Researcher: What is the target, and where does the binder sit on it?

Modeller: It is a cupin type-2 domain-containing protein from the fungal group Dikarya, possibly just one domain of it. The binder, a nanobody, sits across several loops and a helix. Nothing here is a binding measurement: structures and outcomes alike come from computer prediction.

Researcher: The target sequence is: MSFPHQPNTEPPKDMAVFKNLAGVASLSDKFRRVLWTGRNSQLVVMTIPVGGEIGEEIHTVDQHLLFLSGSAEAIVNGKTDRVGPGDIVIVPAGAQHNFINKGETPLILSTVYAPAEHKETTVHESLEEGERLEEEGKDEPPSWAQDLHKKA

The starting nanobody is: QVKLEESGGGSVQAGGSLRLSCAASGHTDNIVRMGWFRQVPGKEREGVARIFILTGSTWYADSVRDRFTISQDNAKNTVYLQMNSLKLEDTAIYYCTLQLLEYGERITSYYVWGQGTQVTVSS

Predicted starting complex, target first:
């Protein structure tokens, strides 16, 4: 099955539209797929299998997670909440977090990182592949997705 | 900078045990996670276990769950991997890894890898 969108590899200058984002996200059977990378943020969709998790991690960017299908236990700095479709969780930079699929169907979400966290072409098959690539330095965002924040 | 020193590798018969150690030295103030990957020649590296230093939270690969235990001694910036009930398929080079944060105008993250230590399990 082919996914209907190609990620941009250059700094975007025009409007990007992802009609029926929940439907589009459901077509991705990948743990993580980058849809769009701008100078200040990055849009990603994720599918977490039944019994799976996003994985415990600490990242240095803010992350907004909008849940589209399924249910999860959100854990951020030890505080927990159960979330489902229509809910958003915001993880500030430096917070230790995880999201565990507590449902009986795949957990599907869209997420925005600010600034970008992943390489602009990233598709991760699994949590394990993603963590390996990240620790090996093979998943870094493009230089142009970092420049506007140097002045602050 | 930060350096990692692994020790405790070697040869053992199936069913036996080994304990790996990994000590971090240098500018260690902001280490947030330490862990282990392993690699069989010709294959990709595989995560084995990790521990978040502040909370003690742990993770294990399914292939080692209930046989391996990761633990920490924060006074020494050291983590240990106790490997019990070793199997032939546990034969690999084991790498210690860590994540550290650097605080400036922006938070940044760095990963450090050790040189690796060989574990060989024989029948």

Numbering runs sequentially along each chain, without an antibody scheme. Each trial mutates the best nanobody so far, the parent. What does Val32Leu in CDR1 do?

Modeller: Val32 rests against target Ile58. The mutant is expected to be a weaker binder. It cannot be placed reliably on the target, so crowding by the longer leucine is only a guess.

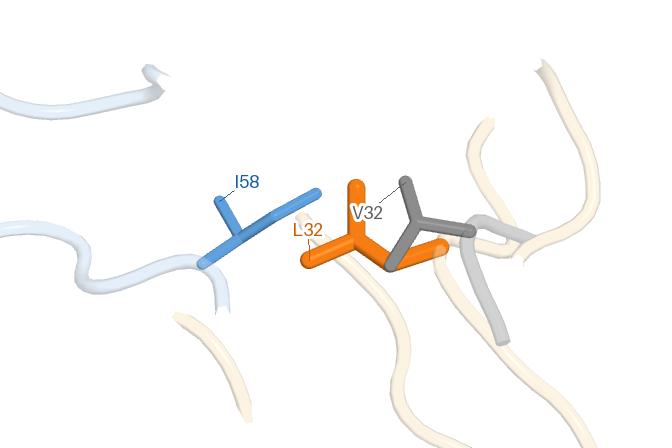
Val32Leu beside target Ile58, with the old side chain gray, the new one orange and target residues blue. Only one of the repeated predictions is pictured each time, with dashes for its possible hydrogen bonds; the discussion ignores those that don't recur across predictions.

Researcher: And Gln99Lys in CDR3?

Modeller: Gln99 hydrogen-bonds to the backbone of target Ile58. This design is expected to be a stronger binder and becomes the parent. Lysine keeps that bond and adds a salt bridge to target Glu57, as does binder Arg33. The charge pairing probably outweighs a lost hydrogen bond between binder Tyr111 and target Glu134.

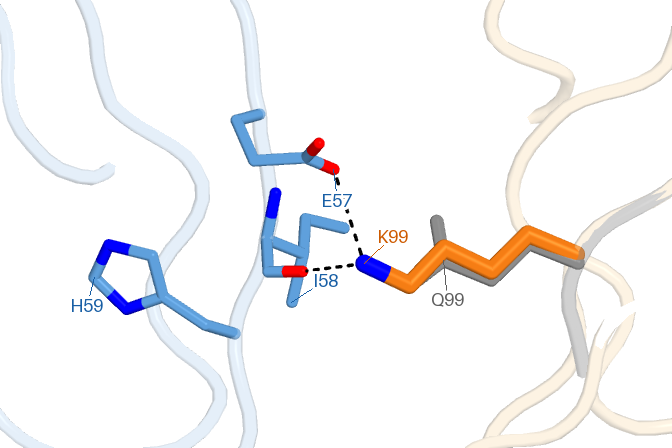
Gln99Lys with target Glu57, Ile58 and His59.

Researcher: What about Thr97Ser, also in CDR3?

Modeller: Thr97 lies against Glu135 on the target helix and hydrogen-bonds to it. Serine is inferior by the score. The bond survives but the packing goes, suggesting that threonine's methyl group helps the fit. Binder Arg45 also loses its salt bridge to target Glu136.

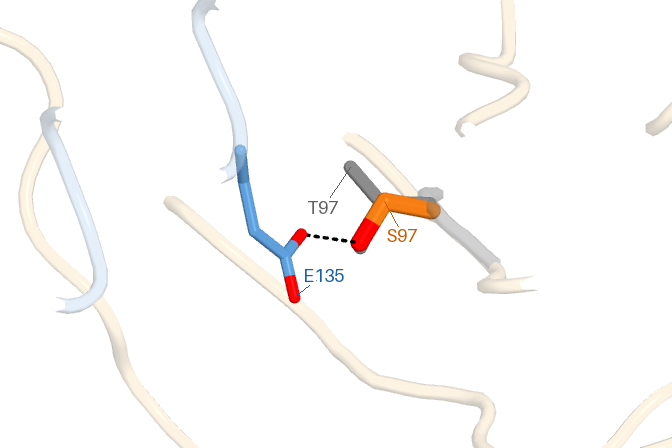
Thr97Ser beside target Glu135.

Researcher: Suppose Phe52Ile and Ser109Thr come together?

Modeller: Phe52 in CDR2 covers target Glu56, Glu57 and Gln96, while Ser109 in CDR3 grazes target Thr60. The pair is inferior by the score. Ile52 reaches only Glu56, and Thr109 stays marginal. Losing the broad ring is the likelier cause, though the mutations are not separated.

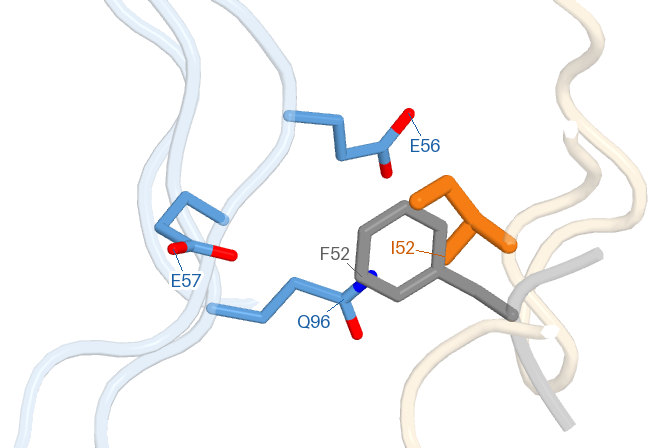
Phe52Ile with target Glu56, Glu57 and Gln96.

Researcher: How does Thr97His fare?

Modeller: It replaces the threonine nestled against target Glu135, and a much weaker binder is expected. Histidine keeps the hydrogen bond without the packing, and binder Arg45 and Trp113 lose contacts with target Glu136. The ring may unsettle the framework against the helix.

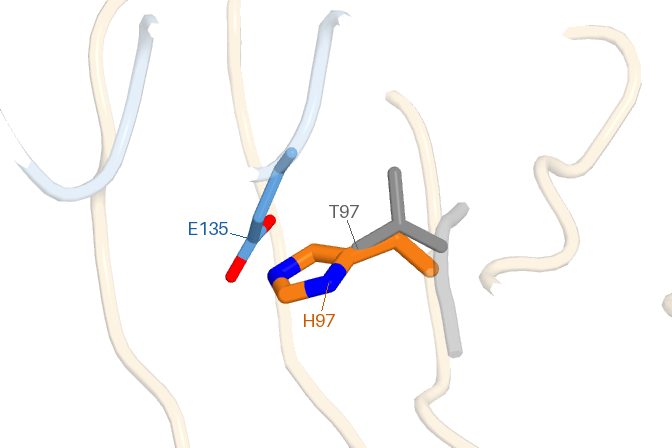
Thr97His beside target Glu135.

Researcher: What happens with Arg50Tyr plus Ile107Val?

Modeller: Arg50 in CDR2 forms a salt bridge with target Glu131, and Ile107 in CDR3 touches target Thr60 and Ala93. By the score, the result is far inferior. No dependable pose emerges. Tyrosine cannot supply the positive charge, which may matter, but neither mutation can be blamed alone.

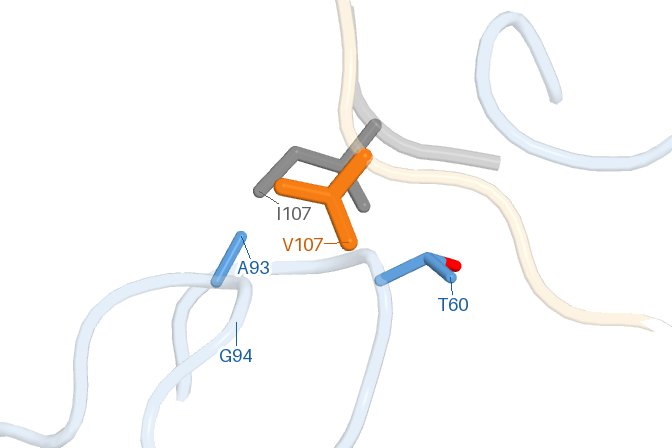
Ile107Val with target Thr60, Ala93 and Gly94.

Researcher: And Leu98Tyr in CDR3?

Modeller: Leu98 only brushes target Glu135. The mutant is expected to be a much weaker binder, and its placement is uncertain. Target contacts do not explain this; perhaps the ring disturbs the loop's own shape.

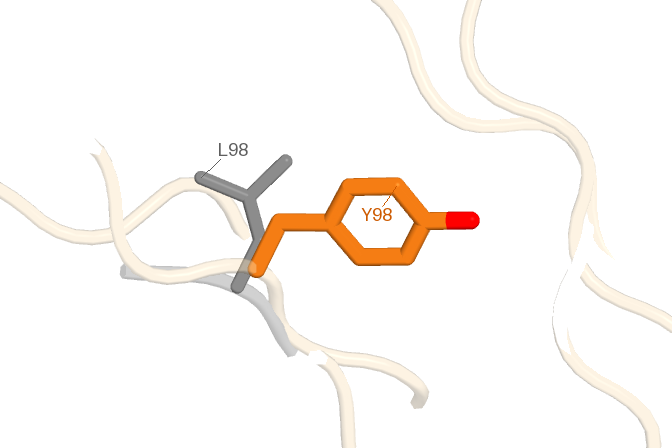
Leu98Tyr, with no target residue close enough to draw.

Researcher: What does Phe52Arg do?

Modeller: It removes the ring lying across target Glu56, Glu57 and Gln96. The design is far inferior by the score, even though arginine forms salt bridges with target Glu56 and Glu131. Its packing narrows to Glu56, and binder Thr97 loses its hydrogen bond to target Glu135. Charge apparently cannot replace the ring's fit.

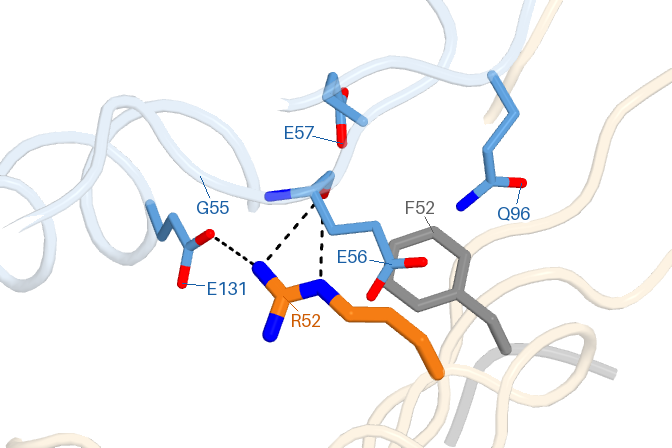
Phe52Arg with target Glu56, Glu57, Gln96 and Glu131.

Researcher: How about Ser57Arg in CDR2?

Modeller: Binder Ser57 hydrogen-bonds to target Glu56. With arginine, a weaker binder is expected. Salt bridges form to target Glu53 and Glu56, while binder Thr97 stops packing against target Glu135. Exposed charge pairs may not repay the cost of displacing water and restraining a long side chain.

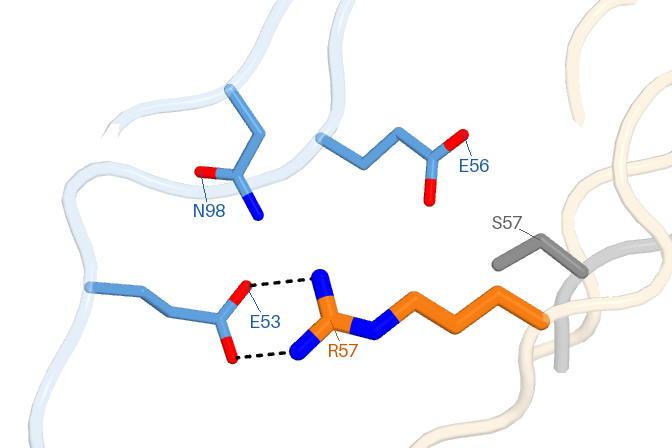
Ser57Arg with target Glu53, Glu56 and Asn98.

Researcher: And Thr97Tyr?

Modeller: The parent's threonine offers target Glu135 both packing and a hydrogen bond. Tyrosine is far inferior by the score. It retains only the packing, and the bridge from binder Arg45 to target Glu136 disappears, as with serine and histidine. Threonine seems to have the size and shape to do both jobs.

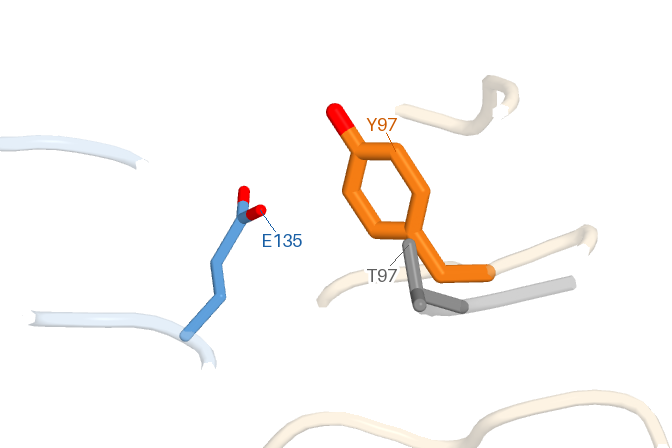
Thr97Tyr beside target Glu135.

Researcher: What comes of Leu98Lys?

Modeller: That leucine has just a glancing contact with target Glu135. The mutant is expected to be a weaker binder. Lysine finds no steady partner, and neighbouring Thr97 loses its packing against Glu135. Together with the tyrosine result, this suggests that leucine supports the loop.

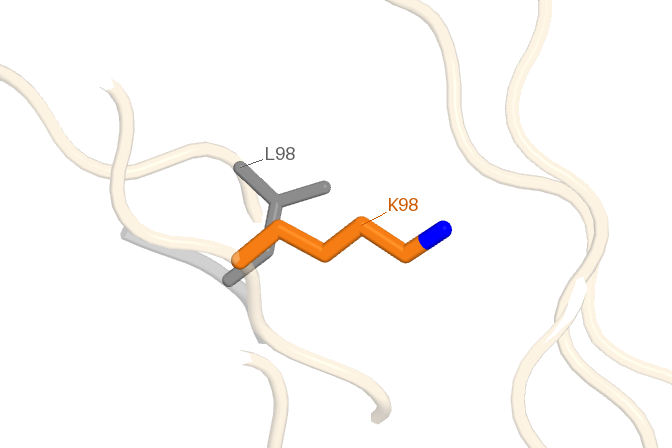
Leu98Lys, with no target residue within drawing range.

Researcher: What about Phe52Tyr?

Modeller: This adds a hydroxyl to the ring over target Glu56, Glu57 and Gln96. It is inferior by the score. Tyrosine hydrogen-bonds to the Glu56 backbone but no longer covers Glu57 or Gln96. Every replacement tried here shrinks that footprint, which probably explains the preference for phenylalanine.

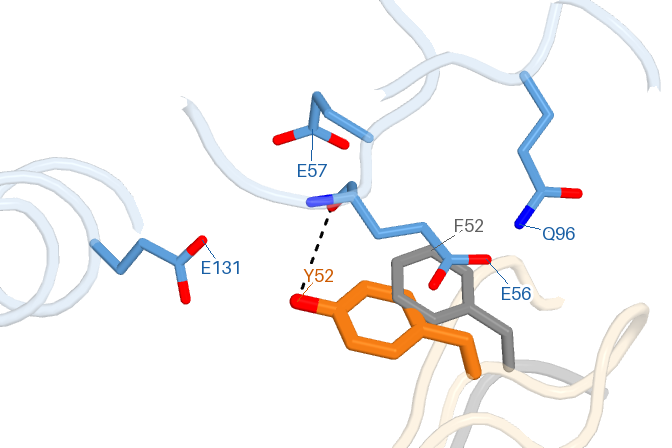
Phe52Tyr with target Glu56, Glu57, Gln96 and Glu131.

Researcher: And Val32Thr with Tyr111Met?

Modeller: Val32 meets target Ile58, and Tyr111 in CDR3 lies along target Glu134 and Glu135. A far weaker binder is expected, with no trustworthy pose. Either the new polarity beside Ile58 or the missing ring could be responsible.

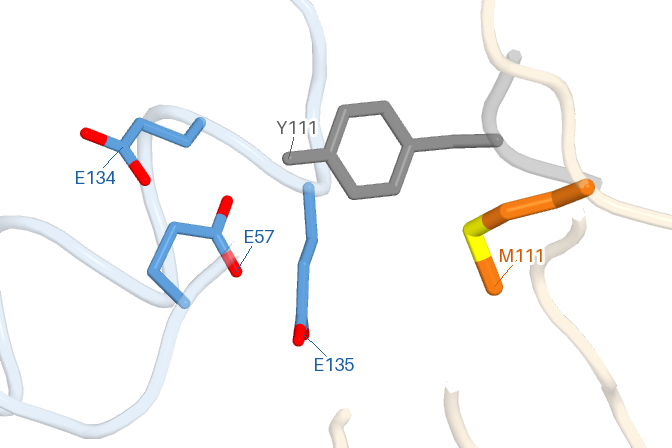
Tyr111Met with target Glu57, Glu134 and Glu135.

Researcher: How does Ile107Lys fare?

Modeller: Ile107 sits against target Thr60 and Ala93. The mutant is superior by the score and becomes the parent, retaining Gln99Lys. The pose shifts: lysine lies against target Glu140 in a salt bridge, while binder Leu101 and Tyr103 settle onto Thr60. The gain could come from the charge or from the rearrangement.

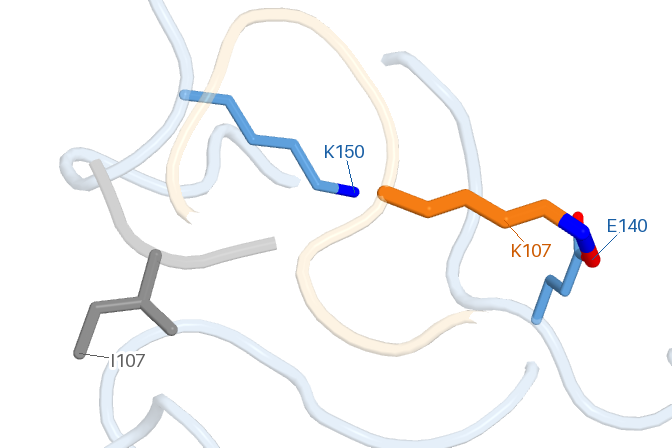
Ile107Lys with target Glu140 and Lys150, the old binder laid onto the new pose.

Researcher: What does Tyr111Lys do?

Modeller: It replaces the ring resting on target Glu134 and Glu135. This is expected to be a much weaker binder. Lysine touches only Glu135, without a salt bridge. Binder Thr97 loses its hold on that residue, and binder Arg45 its bridge to target Glu136, so the ring probably helps seat the helix.

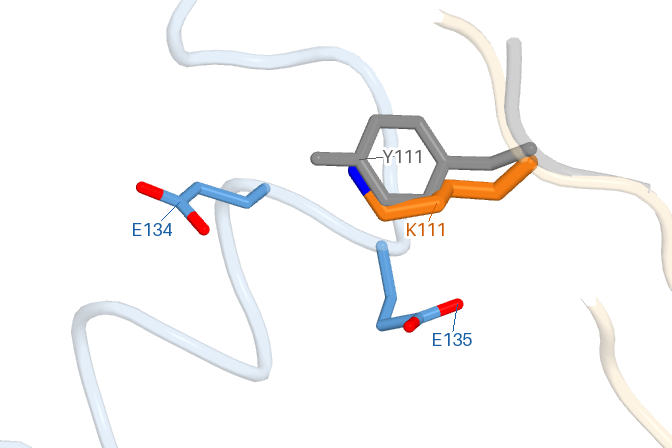
Tyr111Lys with target Glu134 and Glu135.

Researcher: And Tyr103Arg in CDR3?

Modeller: Tyr103 leans on target Thr60. The score is essentially unchanged, and the parent stays. Arginine makes no lasting target contact, suggesting that the tyrosine's contribution is small in this parent.

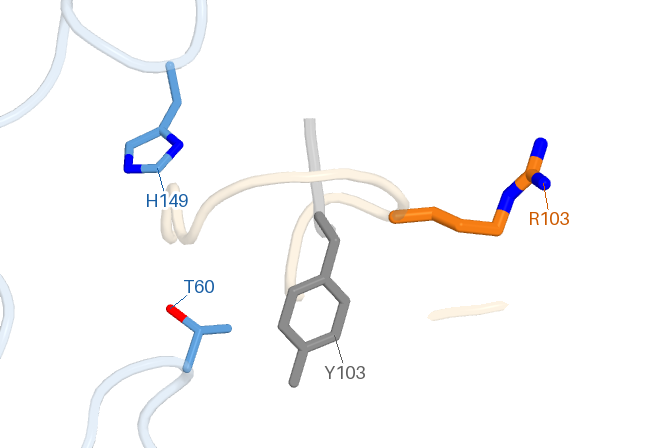
Tyr103Arg with target Thr60 and His149.

Researcher: What happens with Lys107Ala?

Modeller: Lys107 pairs with target Glu140. Alanine is expected to bind about equally well, so lysine is retained. Ala107 touches target Thr60, and binder Arg106 gains a hydrogen bond to the backbone of target Gln146. These may compensate, or the earlier gain may owe more to removing isoleucine than to adding charge.

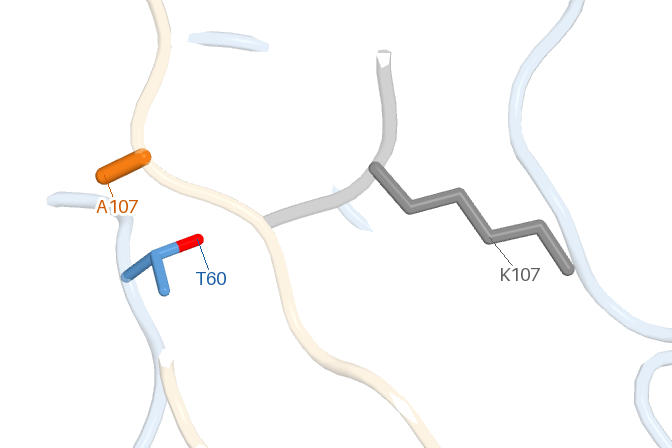
Lys107Ala with target Thr60, the old binder laid onto the new pose.

Researcher: And Glu105Leu with Arg106Pro, both in CDR3?

Modeller: Glu105 skims target Lys151, and Arg106 has no consistent target partner. The pair is expected to give a stronger binder and is carried forward. Pro106 rests on target Leu148, which Leu105 just brushes. Binder Lys107 gains a salt bridge to target Glu117 and a hydrogen bond to its backbone. Proline may stiffen the loop usefully, and removing glutamate may suit the acidic surface, but their shares are unknown.

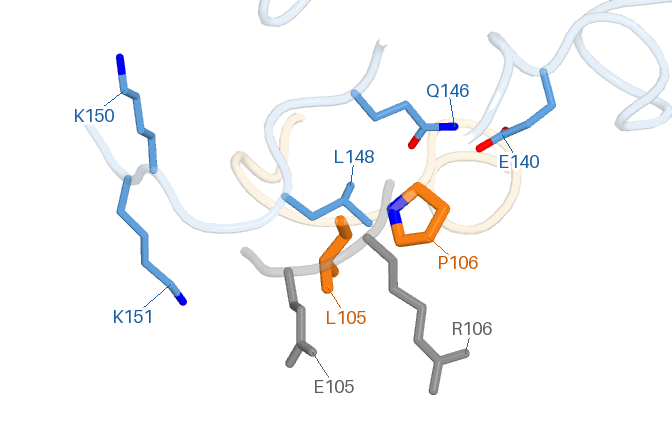
Glu105Leu and Arg106Pro with target Glu140, Gln146, Leu148, Lys150 and Lys151.

Researcher: Which design is best overall?

Modeller: The one carrying Gln99Lys, Glu105Leu, Arg106Pro and Ile107Lys. It is expected to be a much stronger binder than the start, and its interface is confidently predicted.

Its sequence is: QVKLEESGGGSVQAGGSLRLSCAASGHTDNIVRMGWFRQVPGKEREGVARIFILTGSTWYADSVRDRFTISQDNAKNTVYLQMNSLKLEDTAIYYCTLKLLEYGLPKTSYYVWGQGTQVTVSS

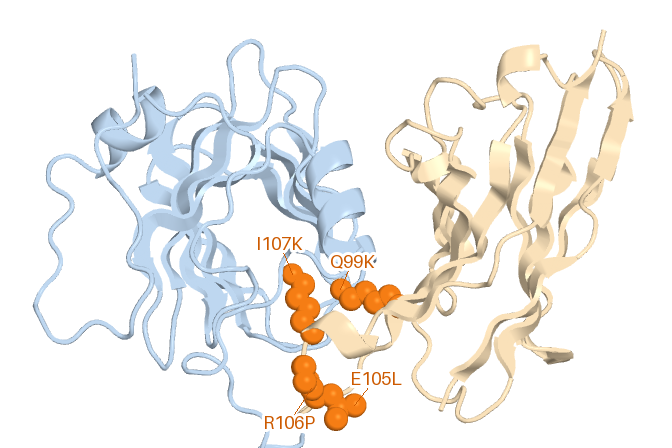
The final complex, with the target pale blue, the binder pale orange and side chains that differ from the start as orange spheres.

Researcher: So what does this target want from a binder?

Modeller: The predictions favor positive charge at particular places on an acidic surface. Binder Lys99 meets target Glu57, while binder Arg33, Arg45 and Arg50 pair with the helix glutamates. Binder Lys107 reaches target Glu117, Glu134 and Asp139, although alanine does as well there in an earlier parent. Beside it, Leu105 and Pro106 are favored as a pair near target Leu148.

Shape matters too. The predictions favor Phe52 spread over the target's Glu56 loop and Gln96, Val32 against target Ile58, and small, polar Ser57 at target Glu56. Around target Glu135, they favor compact Thr97 and aromatic Tyr111, alongside framework Phe37 and Trp113.

They argue against resizing Thr97, replacing Leu98 merely because it makes little contact, or trading the rings at binder positions 52 and 111 for charge. A new salt bridge tends to be a poor bargain when existing packing is lost.